# Fitting a minibinder to a helical surface of mixed chemistry

How do you cover a greasy surface when charges sit right beside it? Leucines, valines and a tryptophan invite burial, while the neighboring glutamates and arginine need water or a polar partner. That is the problem posed by our target, the exodeoxyribonuclease 7 small subunit from Nocardia farcinica.

Here is the target: MADSDKDELAEIAGFGYERARDELVNVVKMLEQGGMDLDESLALWERGEALANRCEEHLAGARKRVEDALAGSESDES

And here is the starting binder, 83 residues long: SALDEFGRALYKFLENFVENLKRKGIKVNDRVARRAIEDFREDAEEVRAELEALGETDENEEAMKIKLFRKASEYARIILAAQ

Predicted starting complex, target first:
Amino acid sequence: MADSDKDELAEIAGFGYERARDELVNVVKMLEQGGMDLDESLALWERGEALANRCEEHLAGARKRVEDALAGSESDES
Amino acid sequence: SALDEFGRALYKFLENFVENLKRKGIKVNDRVARRAIEDFREDAEEVRAELEALGETDENEEAMKIKLFRKASEYARIILAAQ
Repeated sequence: MADSDKDELAEIAGFGYERARDELVNVVKMLEQGGMDLDESLALWERGEALANRCEEHLAGARKRVEDALAGSESDES
Repeated sequence: SALDEFGRALYKFLENFVENLKRKGIKVNDRVARRAIEDFREDAEEVRAELEALGETDENEEAMKIKLFRKASEYARIILAAQ
């Protein structure tokens, strides 16, 4: 049963950017509303950190691809 | 703006976090907690100014939201660690 919580966090590693972004926004809205137990809010916060990590991975990857394209032009002259 | 809404939600999260700690009977240093939340508000203003300086593209706004989430997480850890 504890494995299902770890499975949920591990699934985030496979999220596309838009899903990770949208779920992070939802996590923050839930944290804003409150009304949950401390244990529940800590689990939700941990999920938010995993989602933020995933978002940063996508942003860093996109940045690297743009930088590689600009720096790695295969022909400077013809 | 979406960044402003996100920042206000995180501000409220920090307030709720302090309240949840107190409800659980965990001692909270009120002076440290109030300072951390005030510092977050100031950081949110700086992040908004940073977005304006970078240009308010969707990509920049999303990057600033992530930055703001991480700042809130840092302050939550400070609040939790202060006894």

Every structure and outcome here comes from computation, and none from measurement.

The binder meets the target with its first and third helices. Each mutant is built on the best design so far, the working design, and compared with it. Changes always refer to the binder.

## Helix 1 and the hydrophobic patch

We begin with F6D/N16D. Phe6 rests on the target's Leu24, Val25 and Val28, while Asn16 hydrogen-bonds to the backbone of target Leu31 and Glu32. Predicted binding is far weaker, and the binder can no longer be placed reliably. Aspartate probably suits neither a greasy patch nor backbone carbonyls, though we cannot divide the blame.

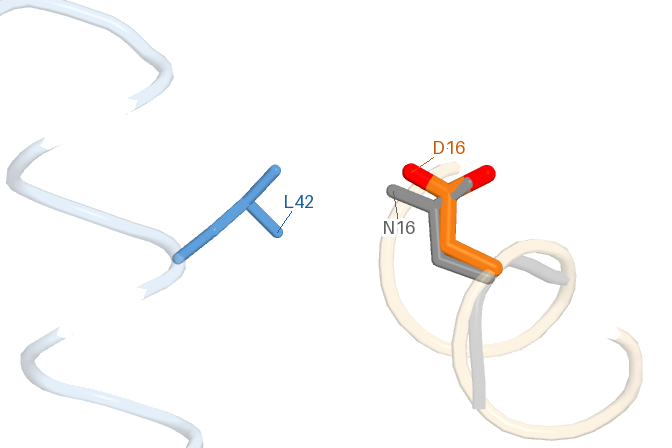
N16D near target Leu42, with the old binder laid onto the new pose, the old side chain gray, the new one orange and the target blue. In every panel, a dashed line is a polar contact in that particular model; the text follows the consensus of the predictions, so the two can differ.

Now take F6Y/K12H/F13Y. Phe6 sits on that same patch, Lys12 against target Glu32, and Phe13 against target Leu31 and Trp45. This mutant ranks worse. His12 gains a hydrogen bond to Glu32, but Tyr6 keeps only Val28, and both Tyr13 and binder Phe17 lose Trp45. The added hydroxyls may be awkward to bury here.

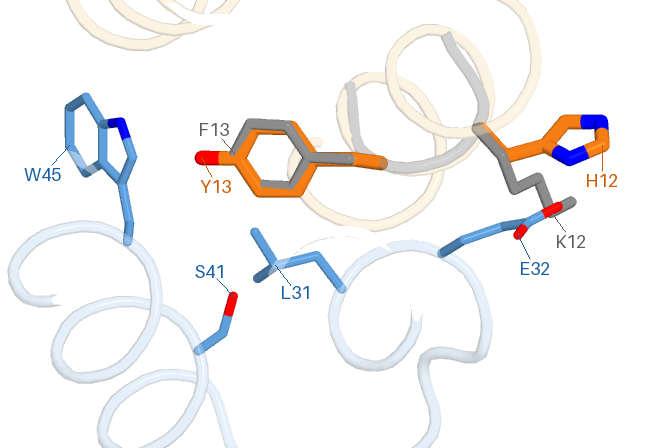
F13Y and K12H, with target Leu31, Glu32, Ser41 and Trp45.

## Around the target's loop and Trp45

Farther along helix 1 comes F17L/K24N. Phe17 touches target Leu42 and Trp45; Lys24 lies against target Leu38 and forms a salt bridge with Asp39. The pair is expected to enhance affinity, and this becomes the working design. Leu17 only grazes Leu38 and Leu42, Asn24 stays on Leu38, and binder Ser73 gains a hydrogen bond to target Glu49. Perhaps smaller side chains let helix 3 settle, since the local contacts alone do not explain the gain.

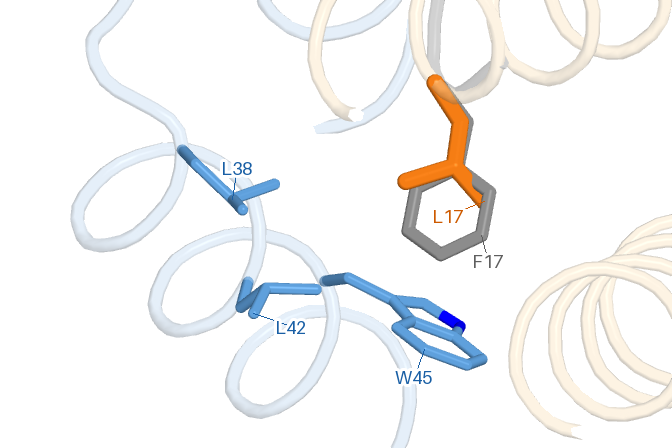
F17L beside target Leu38, Leu42 and Trp45.

In F6Y/N20F/A63L, we revisit Phe6 on its patch. Asn20 bonds to the backbone of target Met36 and touches Leu38, while Ala63 just reaches target Leu59. These changes are predicted to impair binding severely. Tyr6 loses target Leu24, Phe20 spreads over Gly34, Leu38 and Ser41 without the backbone bond, and Leu63 meets Leu59. Helix 3 also loses hydrogen bonds to target Glu49 and Asn53. Added bulk may be displacing polar contacts.

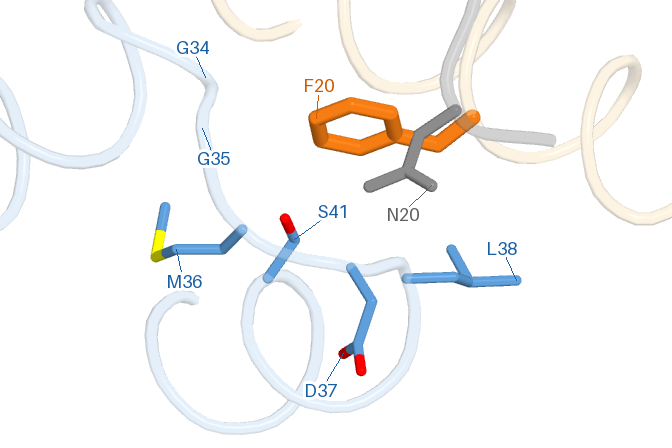
N20F along the target's Gly34 to Leu38 and Ser41.

## Across both contact helices

A9G/E42R/R70H changes every helix. Ala9 touches target Glu32, Glu42 has no lasting contact, and Arg70 hydrogen-bonds to target Asn53 and pairs with Glu56. The mutant ranks slightly better, so all three changes go forward. Gly9 skims target Val28 and Glu32, Arg42 stays off the interface, and His70 leans on Glu56 and hydrogen-bonds to it. Nothing here clearly explains the small gain.

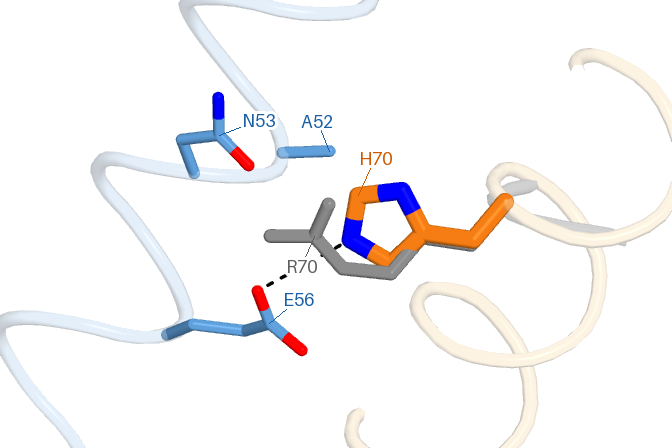
R70H facing target Ala52, Asn53 and Glu56.

What about F6I/N16S/S73Y? Phe6 covers its patch, Asn16 holds the target backbone, and Ser73 hydrogen-bonds to target Trp45 and Glu49. The combination is expected to reduce affinity sharply, and no dependable pose emerges. Serine may be too short to replace Asn16, and tyrosine too large for the space beside Trp45, but neither is tested alone.

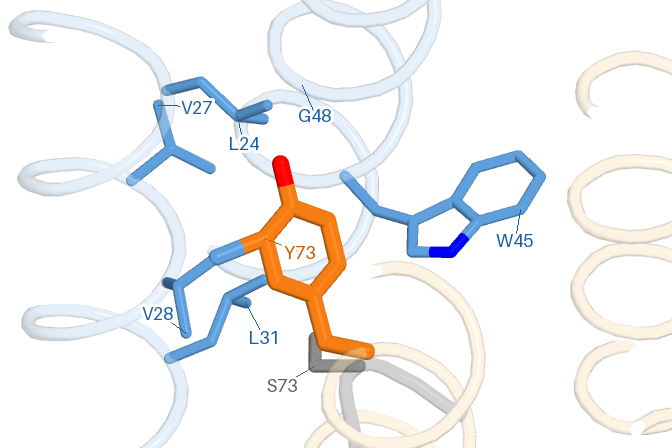
S73Y, with the old binder laid onto the new pose, near target Leu24, Val28, Leu31 and Trp45.

Next is F6M/N20T. Phe6 again starts on target Leu24, Val25 and Val28, and Asn20 now bonds to the backbone of target Met36 and Leu38. Predicted binding hardly moves, so the working design stays. Met6 touches only Val28 and Thr20 only Leu38, while binder Glu62 and Ile66 pick up target Tyr17 and Ala52, respectively. Those gains may offset the losses, or the lost contacts may matter little.

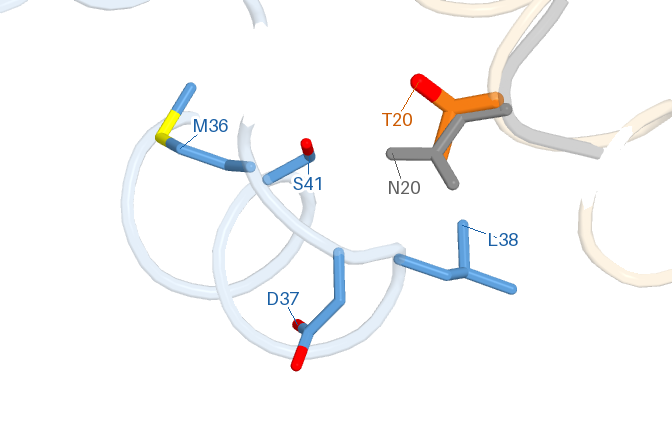
N20T with target Met36, Asp37, Leu38 and Ser41.

N24S/I66V shortens Asn24, which touches target Leu38, and Ile66, which lies on target Cys55 and Glu56. It ranks about the same and is set aside. Ser24 scarcely reaches Leu38, and Val66 trades Cys55 for target Ala52. Both positions seem to tolerate trimming.

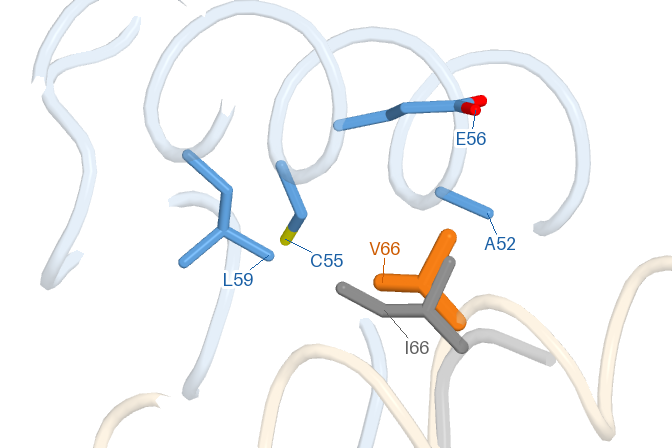
I66V among target Ala52, Cys55, Glu56 and Leu59.

## Helix 3 and its neighbors

E62L is a single change, at a glutamate that lies against target Arg21. Predicted binding is stronger, and Leu62 joins the working design. The leucine nestles among target Tyr17, Arg21, Cys55 and Leu59. Nearby, binder Asp58 gains a hydrogen bond to Tyr17 and a salt bridge with Arg21, and binder Glu59 meets target Leu59. An arginine can make a site look as if it needs an acid, yet this niche is probably better filled by hydrocarbon, with the charge paired from the side.

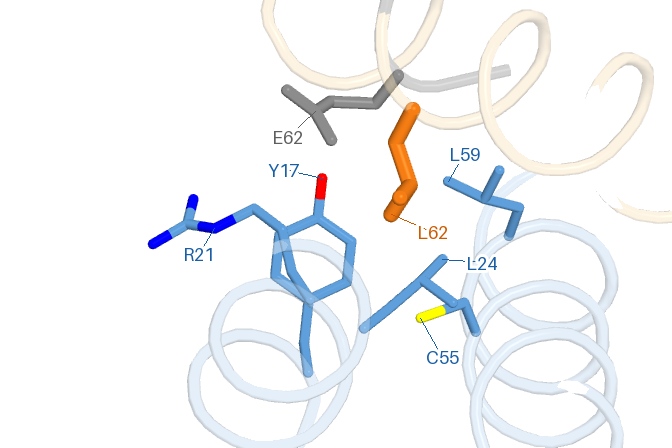
E62L surrounded by target Tyr17, Arg21, Leu24, Cys55 and Leu59.

Moving along the helix, we have H70E/A76V. His70 hydrogen-bonds to target Glu56, and Ala76 touches target Trp45. The pair is predicted to be harmless, but brings no gain and is not kept. Glu70 has no steady partner; Val76 stays on Trp45 while binder Arg77 and Leu80 come off it. The histidine's bond appears dispensable.

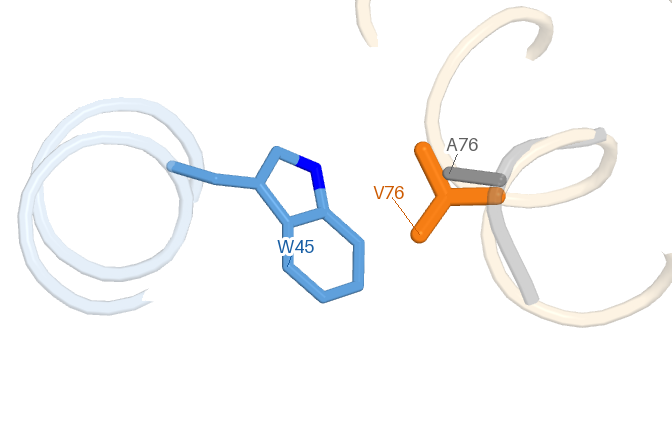
A76V against target Trp45.

Consider K12R/I66V, with Lys12 on target Glu32 and Ile66 on target Cys55 and Glu56. The ranking is essentially unchanged, as is the working design. Arg12 keeps Glu32, and Val66 again sits on Ala52 and Glu56. Similar side chains are probably doing similar jobs.

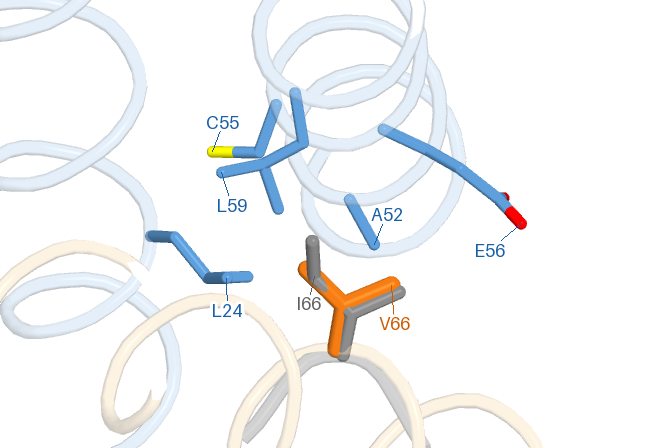
I66V with target Leu24, Ala52, Cys55, Glu56 and Leu59.

K12H/L21R/I66Y alters those same contacts, along with binder Leu21, which rests on target Leu38. Expected affinity stays level, and we carry nothing forward. His12 keeps Glu32, binder Arg21 keeps Leu38, and Tyr66 covers Ala52 and Glu56. Target Trp45 gains binder Leu10 but loses Ala76 and its hydrogen bond with Ser73. The arginine's hydrocarbon stem may stand in for leucine, and position 66 seems to have room for a ring.

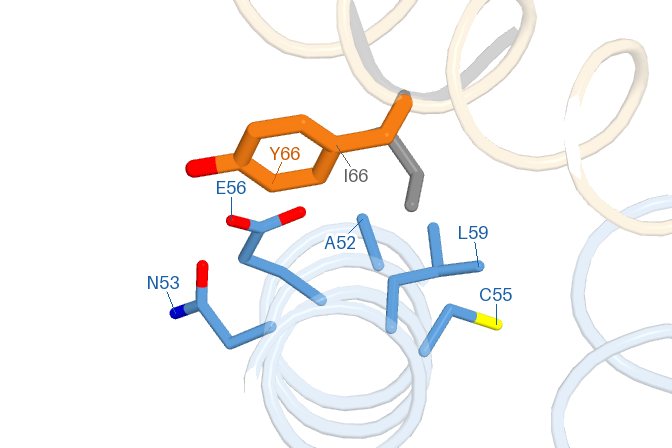
I66Y beside target Ala52, Asn53, Cys55, Glu56 and Leu59.

## The ends and middle of the interface

F6A/N20V/E59F replaces Phe6 on the hydrophobic patch, Asn20 on the target's loop backbone, and Glu59 on target Leu59. It ranks alongside the working design without displacing it. Ala6 only brushes target Val28, Val20 touches Asp37 and Leu38, and Phe59 reaches Leu59 and Arg63. Binder Arg23 takes up the bond to target Met36, while Asp58 loses its polar links. Compensation is possible, but the ring at position 6 is evidently not essential in this setting.

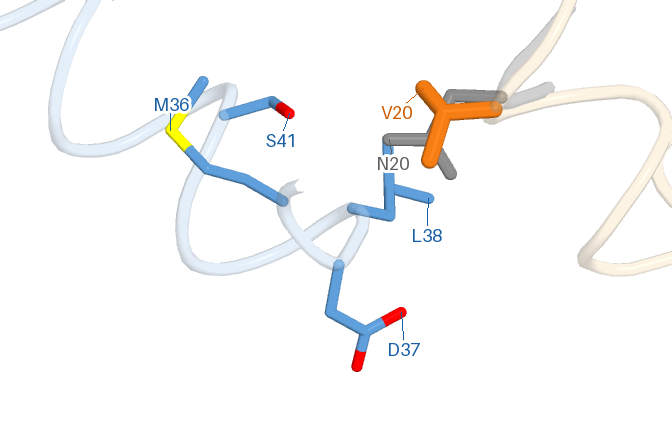
N20V next to target Met36, Asp37, Leu38 and Ser41.

I66R puts a charge where isoleucine meets target Cys55 and Glu56. The change is predicted to be neutral, so isoleucine stays. Arg66 lies over Ala52 and forms a salt bridge with Glu56. Such a bridge may only repay the cost of drawing the charges away from water.

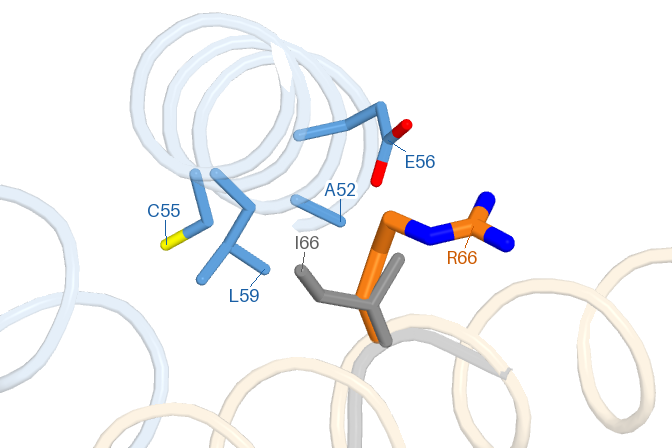
I66R facing target Ala52, Cys55, Glu56 and Leu59.

I66V/A76V places valines where Ile66 touches target Cys55 and Glu56 and Ala76 touches target Trp45. Predicted binding is about the same, and neither change is kept. Val66 shifts onto Ala52 and Val76 holds Trp45. Binder His70 gains a bond to target Asn53, while Leu80 leaves Trp45 and Asn20 loses its bond to Leu38. These small exchanges plausibly cancel.

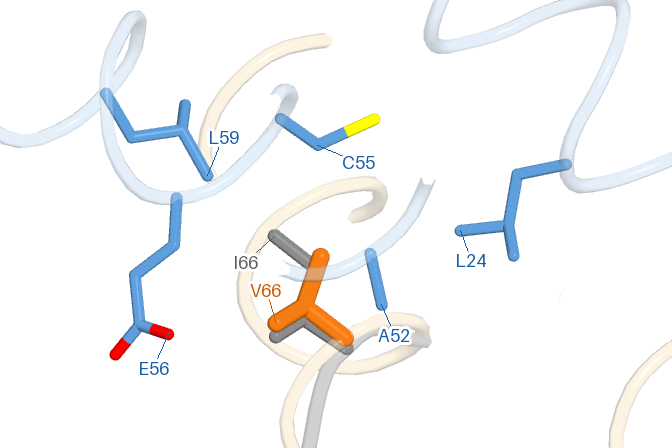
I66V alongside target Ala52, Cys55, Glu56 and Leu59.

## The whole interface

The best design overall is the one made by E62L, carrying A9G/F17L/K24N/E42R/E62L/R70H. It ranks far better than the start, and its interface is predicted with confidence.

Its sequence is: SALDEFGRGLYKFLENLVENLKRNGIKVNDRVARRAIEDFRRDAEEVRAELEALGETDENELAMKIKLFHKASEYARIILAAQ

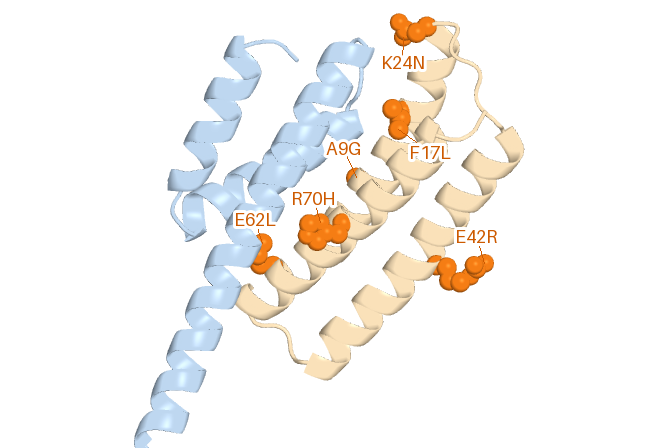
The final complex, with the target pale blue, the binder pale orange and side chains that differ from the start as orange spheres.

So what does this target want? The predictions favor a nonpolar core, with binder Leu10, Phe13 and Phe69 over target Val28, Leu31 and Trp45, although Leu10 and Phe69 are never varied. The clearest preference is leucine over glutamate at binder position 62. Around that core, they favor compact side chains: Asn16 at the target backbone, Ser73 beside Trp45, and Leu17 together with Asn24, each judged only through combined changes.

Binder positions 66 and 70 accept varied chemistry, and an extra salt bridge from position 66 brings no predicted benefit. Position 6 can take methionine or alanine as well as phenylalanine. The combinations to avoid, on these predictions, put aspartates or tyrosines on the contact face of helix 1, give up Asn16, or push large rings into positions 20 and 73.